The binder, a nanobody, covers a patch of the Immunity protein 35 domain-containing protein from Lysobacter psychrotolerans where loops run among short helices and a few strands. This surface offers a mixture of exposed backbone, small polar side chains, hydrophobic residues and charges. All the complexes described here are predictions, and each effect on binding is estimated from them rather than measured.

Target sequence: MMSRISEATAFELAQQRIDALASALVDAFSIIPEKTVRGSQGWLYFYNTTDFIRSSNPSDSLVGNGPILVFADGGVEEFPSSLSLELAYAKIGYDEHAAG

Starting binder sequence: QVQLQESGGGLVQAGGSLRLSCAASAALSDFIAVGWYRQAPGKERAAAAAATGGGRTTAADSVKGRFTISRDNAKNTVYLQMNSLKPEDTAVYYCAARSREDGFRDYWGQGTQVTVSS

This is the structural model for those sequences.
Amino acid sequence: MMSRISEATAFELAQQRIDALASALVDAFSIIPEKTVRGSQGWLYFYNTTDFIRSSNPSDSLVGNGPILVFADGGVEEFPSSLSLELAYAKIGYDEHAAG
Amino acid sequence: QVQLQESGGGLVQAGGSLRLSCAASAALSDFIAVGWYRQAPGKERAAAAAATGGGRTTAADSVKGRFTISRDNAKNTVYLQMNSLKPEDTAVYYCAARSREDGFRDYWGQGTQVTVSS
Repeated sequence: MMSRISEATAFELAQQRIDALASALVDAFSIIPEKTVRGSQGWLYFYNTTDFIRSSNPSDSLVGNGPILVFADGGVEEFPSSLSLELAYAKIGYDEHAAG
Repeated sequence: QVQLQESGGGLVQAGGSLRLSCAASAALSDFIAVGWYRQAPGKERAAAAAATGGGRTTAADSVKGRFTISRDNAKNTVYLQMNSLKPEDTAVYYCAARSREDGFRDYWGQGTQVTVSS
């Protein structure tokens, strides 16, 4: 029950997933750390191209990519951006009034 | 709040052309990127083409050279010109727009059906 991966491990798993997605497109992606959502059952990691994050150049921005969901047990899922973020929050046990 | 509405779908013979439209309820300058996705029966939704506010465009390998995205800022409308259509292009086509404000919120349309007969 309390056997869960660390936040550092969760970040690493999310980074590995977006690296694989970027490799398929001959590109480079990075997590936007200030947008990470944390819950009792997992994390949501938002990402974009590394170029966009560095420059804010609109020509580098992705569209249609949803966040990476990493569960406390180490499961990794690509959450569709066509679904509401409330569904993702529920999956990770996000509690808006928890001590942050 | 922001609404996207696709139109222009229909039935077309292989080798034909269609132009899809995506009307936005907000100025296109509110978005940093706009793209077209499609979902064939029994498959996951996949990117077809994309354009950004800076003018960069991309197309998935399966539609390269056949699909072109464009926009009319005065009409708040994005287009997908589809040429040399094949039966495997049959899908529901969706428009998506990425918010300029936060860089990760997407708005999606309801979709328009394209059916390409052999």

Numbering is sequential along each chain and follows no antibody scheme. In the starting design, the binder's Ala33, Tyr37, Arg98, Asp106 and Trp108 gather around the target's Leu62–Asn65 loop and nearby Ser81 and Ser82. Farther out, binder Ile32 rests on target Phe52, binder Arg56 pairs with target Asp60, and binder Phe104 lies against target Lys35, Phe46 and Leu85. This design is the first running best. Every variant is built on the running best of the moment, and every replacement is in the binder.

Arg98Lys + Glu101Arg yields a binder predicted to grip the target less firmly than the running best. In CDR3, Arg98 hydrogen-bonds to the backbone of target Leu62 and Asn65. Lysine, with fewer donor groups, loses those backbone bonds but keeps another bond to Asn65 and touches Leu62 and Val63. Position 101 has no lasting contact before or after its charge reversal. Either replacement could be responsible, and neither is kept.

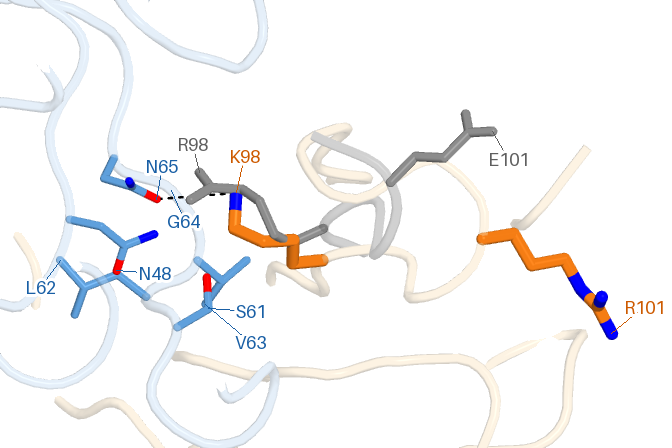
Arg98Lys + Glu101Arg near target Asn48 and Ser61–Asn65, with old side chains in gray, new ones in orange and target residues in blue. Throughout, dashed lines are the polar contacts of just the one model drawn; only those that persist from model to model count as bonds in the text.

For Arg98Pro + Asp106Glu, the computed verdict is an impaired binder. Proline cannot donate the hydrogen bonds that arginine makes to the target loop, and Glu106 keeps none of the aspartate's hold on target Gly64 and Ser81. The binder shifts, and its Trp108 loses contact with target Gly64 and Ser82. Both CDR3 positions disengage together, so the cost cannot be divided between them.

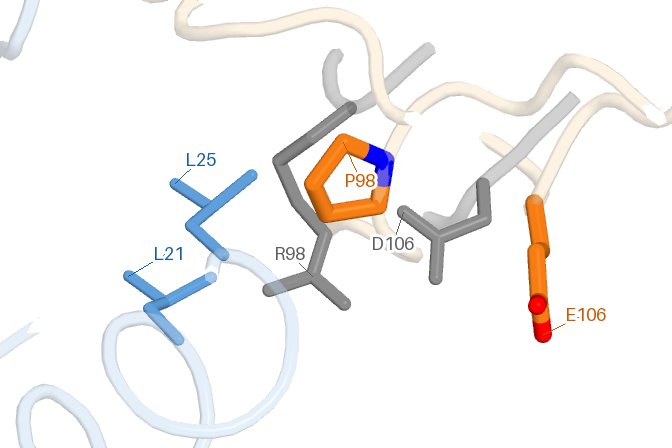
Arg98Pro + Asp106Glu with target Leu21 and Leu25, the old binder overlaid on the new pose.

From what the model says, Arg56Ser + Asp102Thr likely diminishes binding. Serine is too short and lacks the charge to maintain CDR2's salt bridge with target Asp60, while position 102 in CDR3 only grazes target Lys35 in either form. The lost bridge is the more obvious explanation, although this pair does not isolate it.

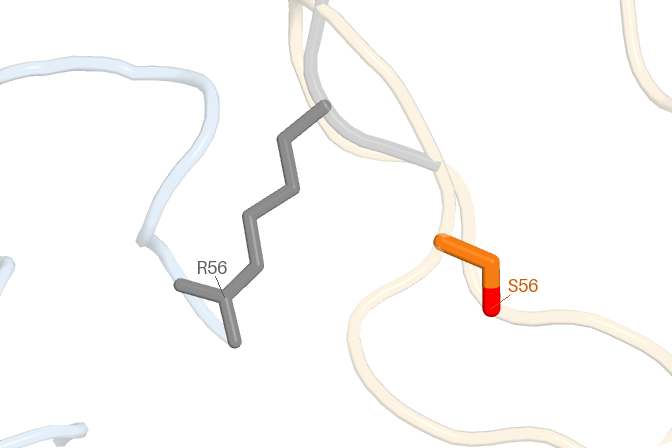
Arg56Ser with the old binder overlaid on the new pose and no target residue near enough to show.

Taken alone, Ala96Trp may well bind about as tightly as the running best, according to the prediction. The alanine at the base of CDR3 just brushes target Val63, whereas tryptophan meets target Leu25 in a different binding pose. The bulky ring appears to trade one arrangement for another without benefit, and the starting design stays in place.

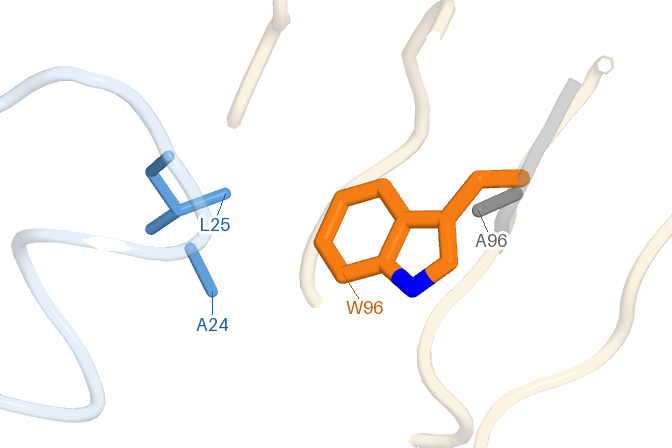
Ala96Trp beside target Ala24 and Leu25, the old binder overlaid on the new pose.

Gly54Leu + Arg98Lys is predicted to strengthen binding to the target. In CDR2, a faint contact with target Ser59 becomes an equally faint one with Pro58. Lys98 gives up arginine's backbone bonds but still lies against target Val63 and bonds to Asn65. Meanwhile binder Ile32 reaches target Pro58, and binder Asp106 gains a bond to the Asn65 backbone, which suggests a subtly better seating. Lys98 also appears in the weaker first variant, so it cannot simply be given the credit. Both replacements enter the running best.

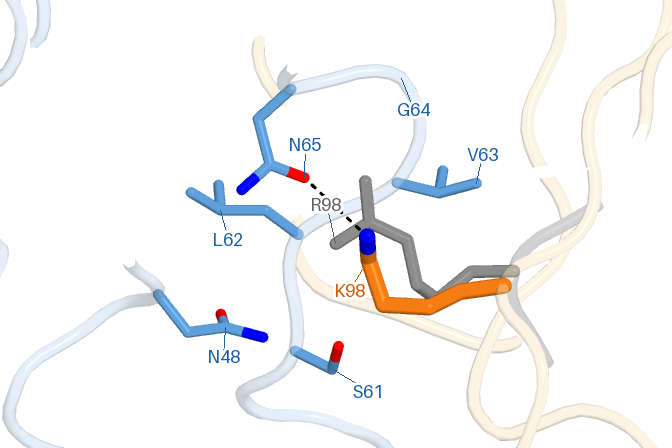
Arg98Lys beside target Asn48 and the Ser61–Asn65 stretch.

Predicted binding by the Arg105Pro variant trails far behind that of the running best. Arg105 in CDR3 only skims target Leu85, yet with proline the model cannot place the binder reliably. So small a contact does not explain the loss. Proline restricts the backbone and removes its amide hydrogen, which may distort the loop between the interface residues Phe104 and Asp106.

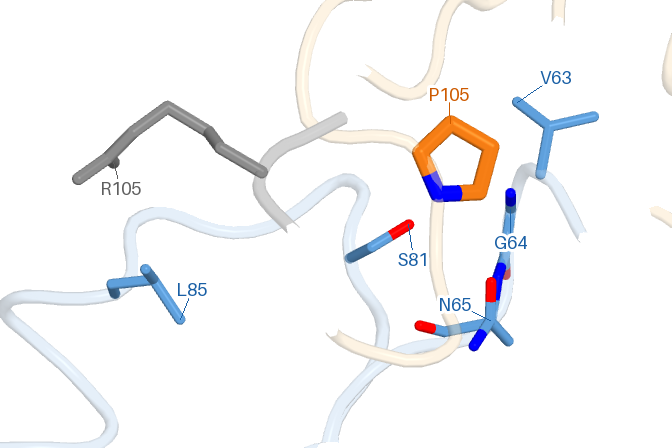
Arg105Pro overlaid on the earlier pose, with target Val63, Gly64, Asn65, Ser81 and Leu85.

Gly55Asn + Asp106Glu gives a binder expected to grip the target far less firmly, and no dependable complex emerges. Gly55 in CDR2 has no regular partner on the target. Binder Asp106, by contrast, touches target Val63 and hydrogen-bonds to Ser81 and the backbone of Gly64 and Asn65. That makes the longer acid the likelier culprit, though the pair cannot prove it.

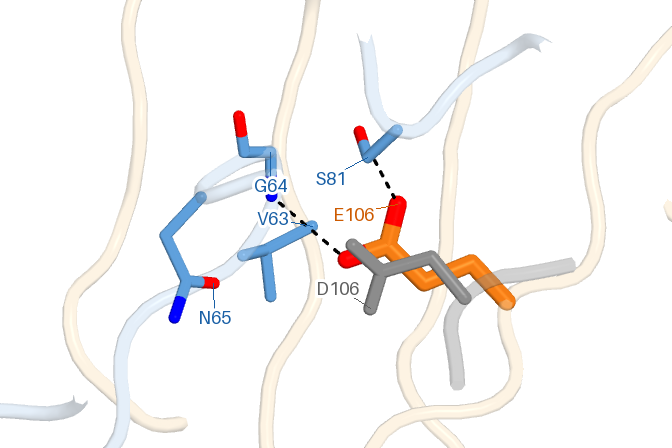
Asp106Glu next to target Val63, Gly64, Asn65 and Ser81.

The modelled verdict on Ile32Asn + Asp102Ser is a severely impaired binder, with no trustworthy placement. Ile32 in CDR1 sits against target Phe52 and Pro58, nonpolar rings that a polar amide would suit poorly. Binder Asp102 bonds to target Lys35 through its backbone, which serine could in principle also do. The hydrophobic loss is a plausible cause, but a change in CDR3 shape is possible too.

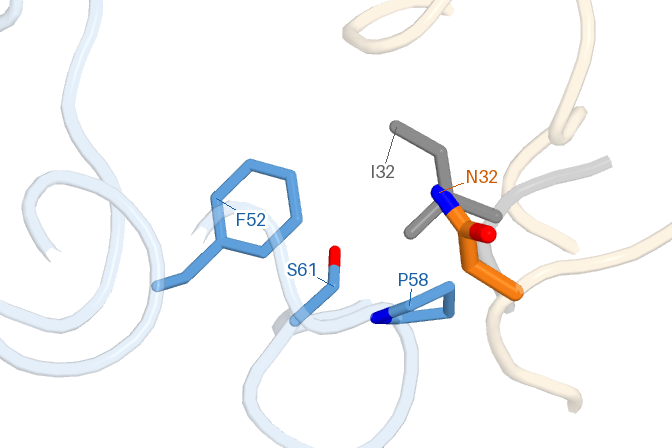
Ile32Asn with target Phe52, Pro58 and Ser61.

The model indicates that Asp106Glu likely diminishes binding by a wide margin. The binder adopts a different pose, and glutamate retains none of the contacts with target Val63, Gly64, Asn65 and Ser81. Since the charge is unchanged, the inference is that reach matters: one extra methylene carries the carboxylate past the spot where these hydrogen bonds converge. This replacement is enough to account for the Gly55Asn + Asp106Glu result.

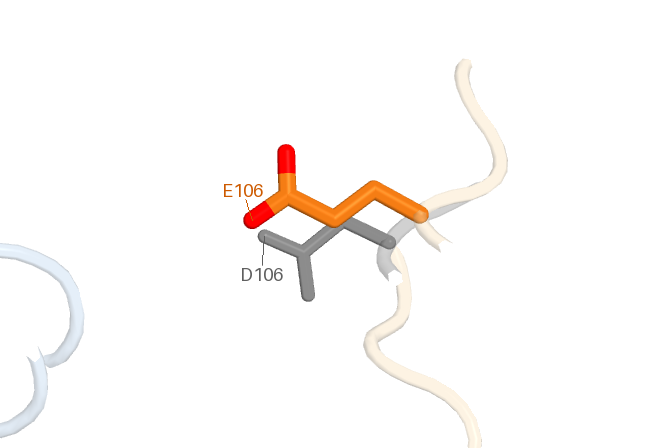
Asp106Glu with the old binder overlaid on the new pose and no target residue within drawing range.

In the prediction, Ala97Arg + Lys98Arg may well bind much less tightly than the running best. Restored Arg98 recovers its bonds to the backbone of target Leu62 and Asn65, but binder Asp106 loses its own bond to the Asn65 backbone. Binder Thr52 picks up target Ser59 and Asp60, and position 97 remains at the fringe of target Val63. The contacts do not explain so large a drop. A big charged residue at the base of CDR3 may be hard to accommodate, but it is not tested separately.

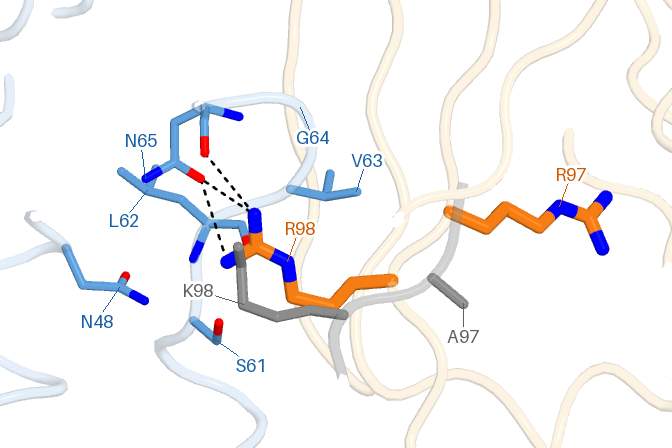
Ala97Arg + Lys98Arg near target Asn48 and Ser61–Asn65.

Thr52Ser + Arg105Pro greatly weakens computed binding and leaves the binder's position unresolved. Thr52 in CDR2 has no persistent contact to lose, and binder Arg105 only brushes target Leu85. The proline produces the same result by itself, so little can be learned about the serine.

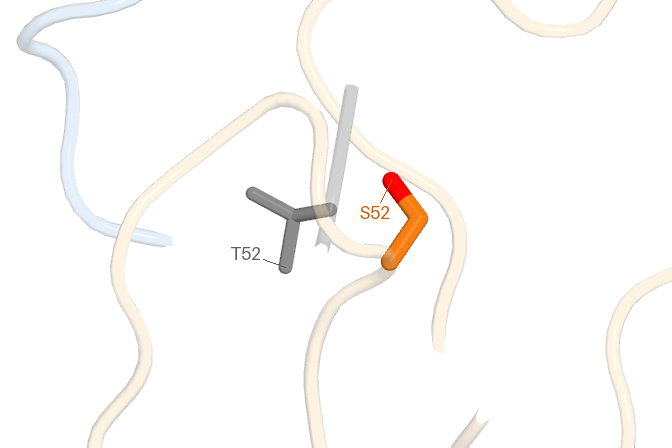
Thr52Ser, with no target residue close enough to appear.

Modelled binding by the Arg56Asn + Arg100Tyr variant falls far short of the running best, again without a reliable complex. In the running best, binder Arg56 forms salt bridges with target Asp27 and Asp51, which a neutral asparagine cannot replace. Arg100 in CDR3 makes no consistent contact, though tyrosine there could alter the loop. Each replacement removes a positive charge, and their effects cannot be separated.

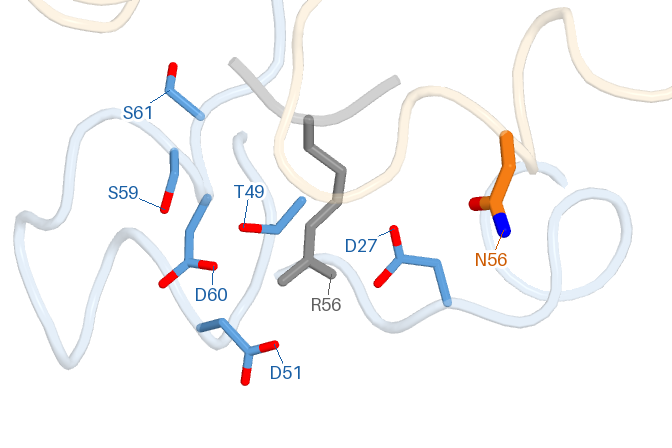
Arg56Asn overlaid on the earlier pose, among target Asp27, Thr49, Asp51, Ser59, Asp60 and Ser61.

Gly55Asn yields a binder predicted to grip the target about as firmly as the running best. Neither residue engages the target steadily, and the only addition is a contact between binder Asp106 and target Gly64. This CDR2 position seems to have room for an amide but no use for it, so glycine stays.

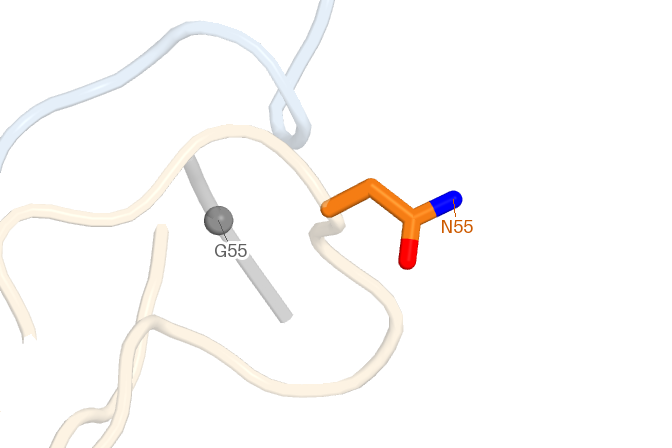
Gly55Asn with the old binder overlaid on the new pose and no target residue nearby to draw.

For Ile32Leu + Lys98Asn, the predicted verdict is a badly impaired binder that the model cannot position with confidence. Leucine preserves hydrophobicity but changes the shape presented to target Phe52 and Pro58. Asparagine is neutral and probably too short to lie along target Val63 while bonding to Asn65, as lysine does. Either could undermine the interface.

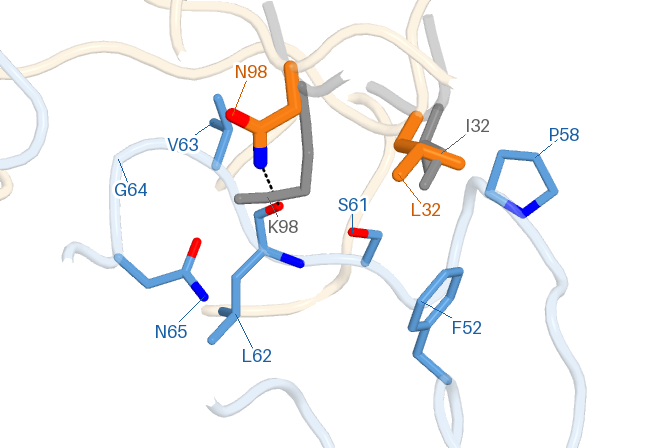
Ile32Leu + Lys98Asn with target Phe52, Pro58 and Ser61–Asn65.

Going by the model, Phe104Val likely enhances binding. The smaller CDR3 side chain keeps its contacts with target Lys35 and Phe46 and gives up Leu85. In the resulting design, neighbouring binder Arg105 lies against Leu85 and forms a salt bridge with target Glu86. A compact, branched hydrophobe may let the loop settle more closely than the aromatic ring allows. Val104 joins Leu54 and Lys98 in the running best.

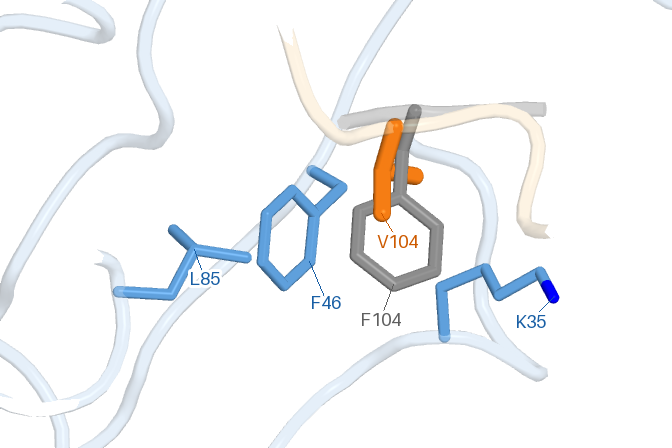
Phe104Val beside target Lys35, Phe46 and Leu85.

On its own, Arg56Val may well bind less tightly than the running best, by the model's estimate. Binder Arg56 now forms salt bridges with target Asp27, Asp51 and Asp60, touches Thr49, and makes a backbone-to-backbone bond with Ser61. Valine loses all of this and merely grazes target Val63. This single replacement supports the idea that the acidic cluster suits a long, positive side chain.

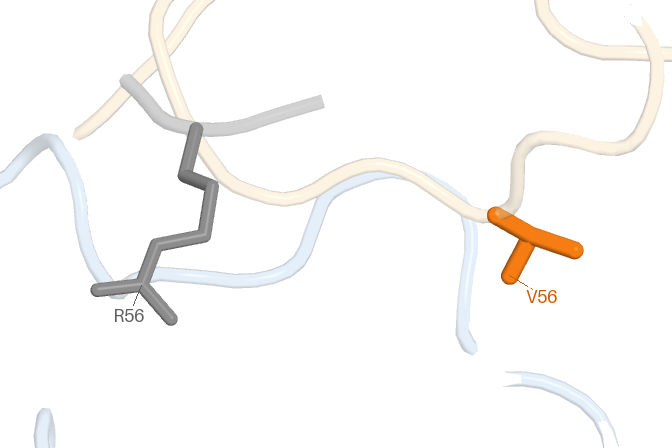
Arg56Val with the old binder overlaid on the new pose and no target residue close enough to display.

Gly55Tyr + Arg56Asn leaves predicted binding roughly unchanged. The salt bridges disappear, and Asn56 only brushes target Leu25, but the pose shifts. Tyr55, in place of a glycine that hardly touches the target, settles against target Gly64 and Asn65. Binder Thr52, Gly53 and Thr57 find target Ser59, Ser61 and Leu25, respectively. These new CDR2 contacts may offset the lost charge pairing, so arginine is not the only workable option. The pair is not carried forward.

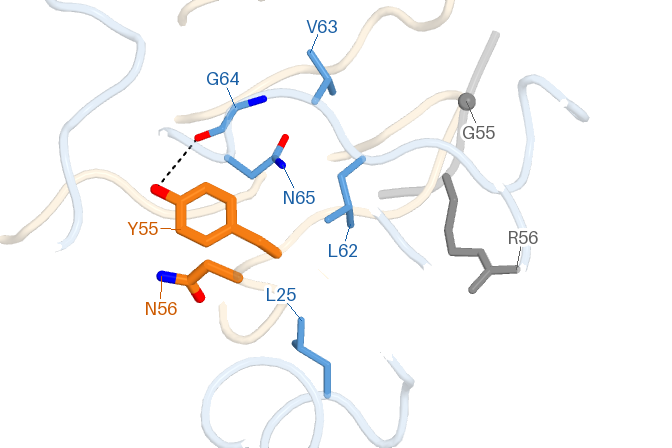
Gly55Tyr + Arg56Asn with target Leu25 and Leu62–Asn65, the old binder overlaid on the new pose.

Computed binding by the Arg105Pro variant, this time built with Val104, lags far behind that of the running best. Proline abandons target Leu85 and the Glu86 salt bridge and touches Ser81 in a shifted pose. Binder Val104 also comes away from target Lys35 and Phe46. Because proline is just as damaging when Arg105 has no salt bridge, a distorted CDR3 backbone fits the results better than lost charge pairing alone.

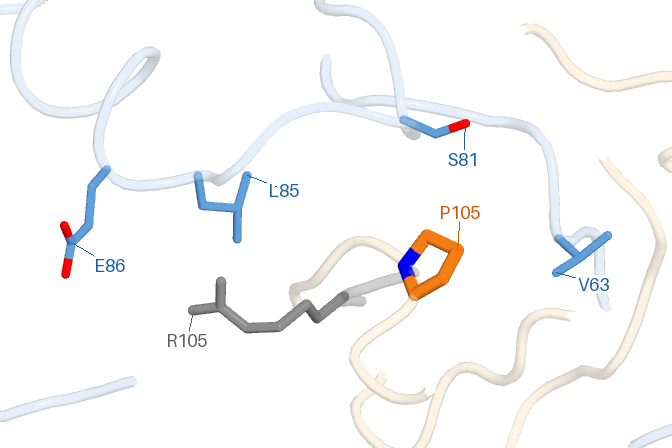
Arg105Pro near target Val63, Ser81, Leu85 and Glu86.

Ala97Leu produces a binder expected to grip the target about as firmly as the running best. Both side chains make only glancing contact with target Val63. The base of CDR3 apparently tolerates some nonpolar bulk here without turning it into interface, and alanine is retained.

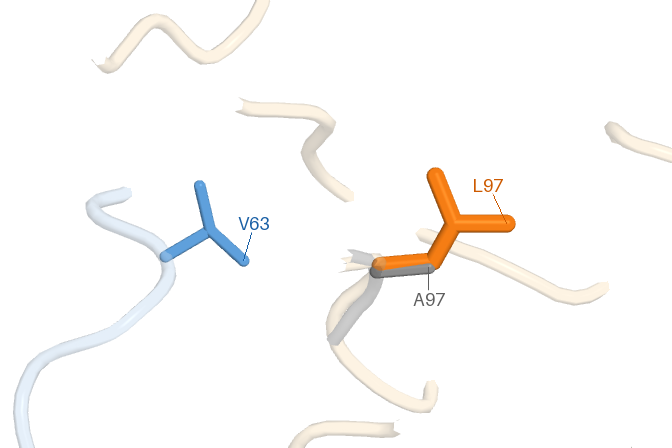
Ala97Leu next to target Val63.

The best design overall carries Gly54Leu + Arg98Lys + Phe104Val. It is predicted to bind far better than the starting design, with moderate confidence in the modelled interface.

Final binder sequence: QVQLQESGGGLVQAGGSLRLSCAASAALSDFIAVGWYRQAPGKERAAAAAATGLGRTTAADSVKGRFTISRDNAKNTVYLQMNSLKPEDTAVYYCAAKSREDGVRDYWGQGTQVTVSS

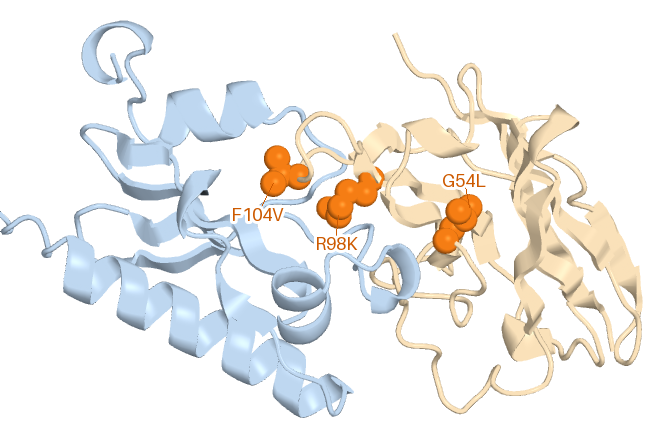
The whole final complex, with the target in pale blue, the binder in pale orange and side chains that differ from the start as orange spheres.

The predictions favor a binder centred on the target's Val63–Asn65 loop and Ser81. The clearest requirement is the short acid Asp106, which bonds to the loop backbone and the serine. Around it, binder Ala33, Tyr37 and Trp108 cover target Val63, Gly64, Ser81 and Ser82, although these binder positions are never varied. Position 98 appears to suit a long hydrogen-bond donor that spans target Val63 and Asn65, with lysine favored in combination with Leu54.

At the edges, the models prefer valine to phenylalanine at binder position 104, facing target Lys35 and Phe46, followed by Arg105 toward target Leu85 and Glu86. They favor Arg56 for the target's Asp27, Asp51 and Asp60, though a rearranged CDR2 can match it. Keeping Ile32 against target Phe52 is prudent, but its replacements are tested only in pairs. The predictions argue most strongly against glutamate at 106 and proline at 105, also disfavor valine at 56, and show no reward for simply enlarging binder residues 55, 96 or 97.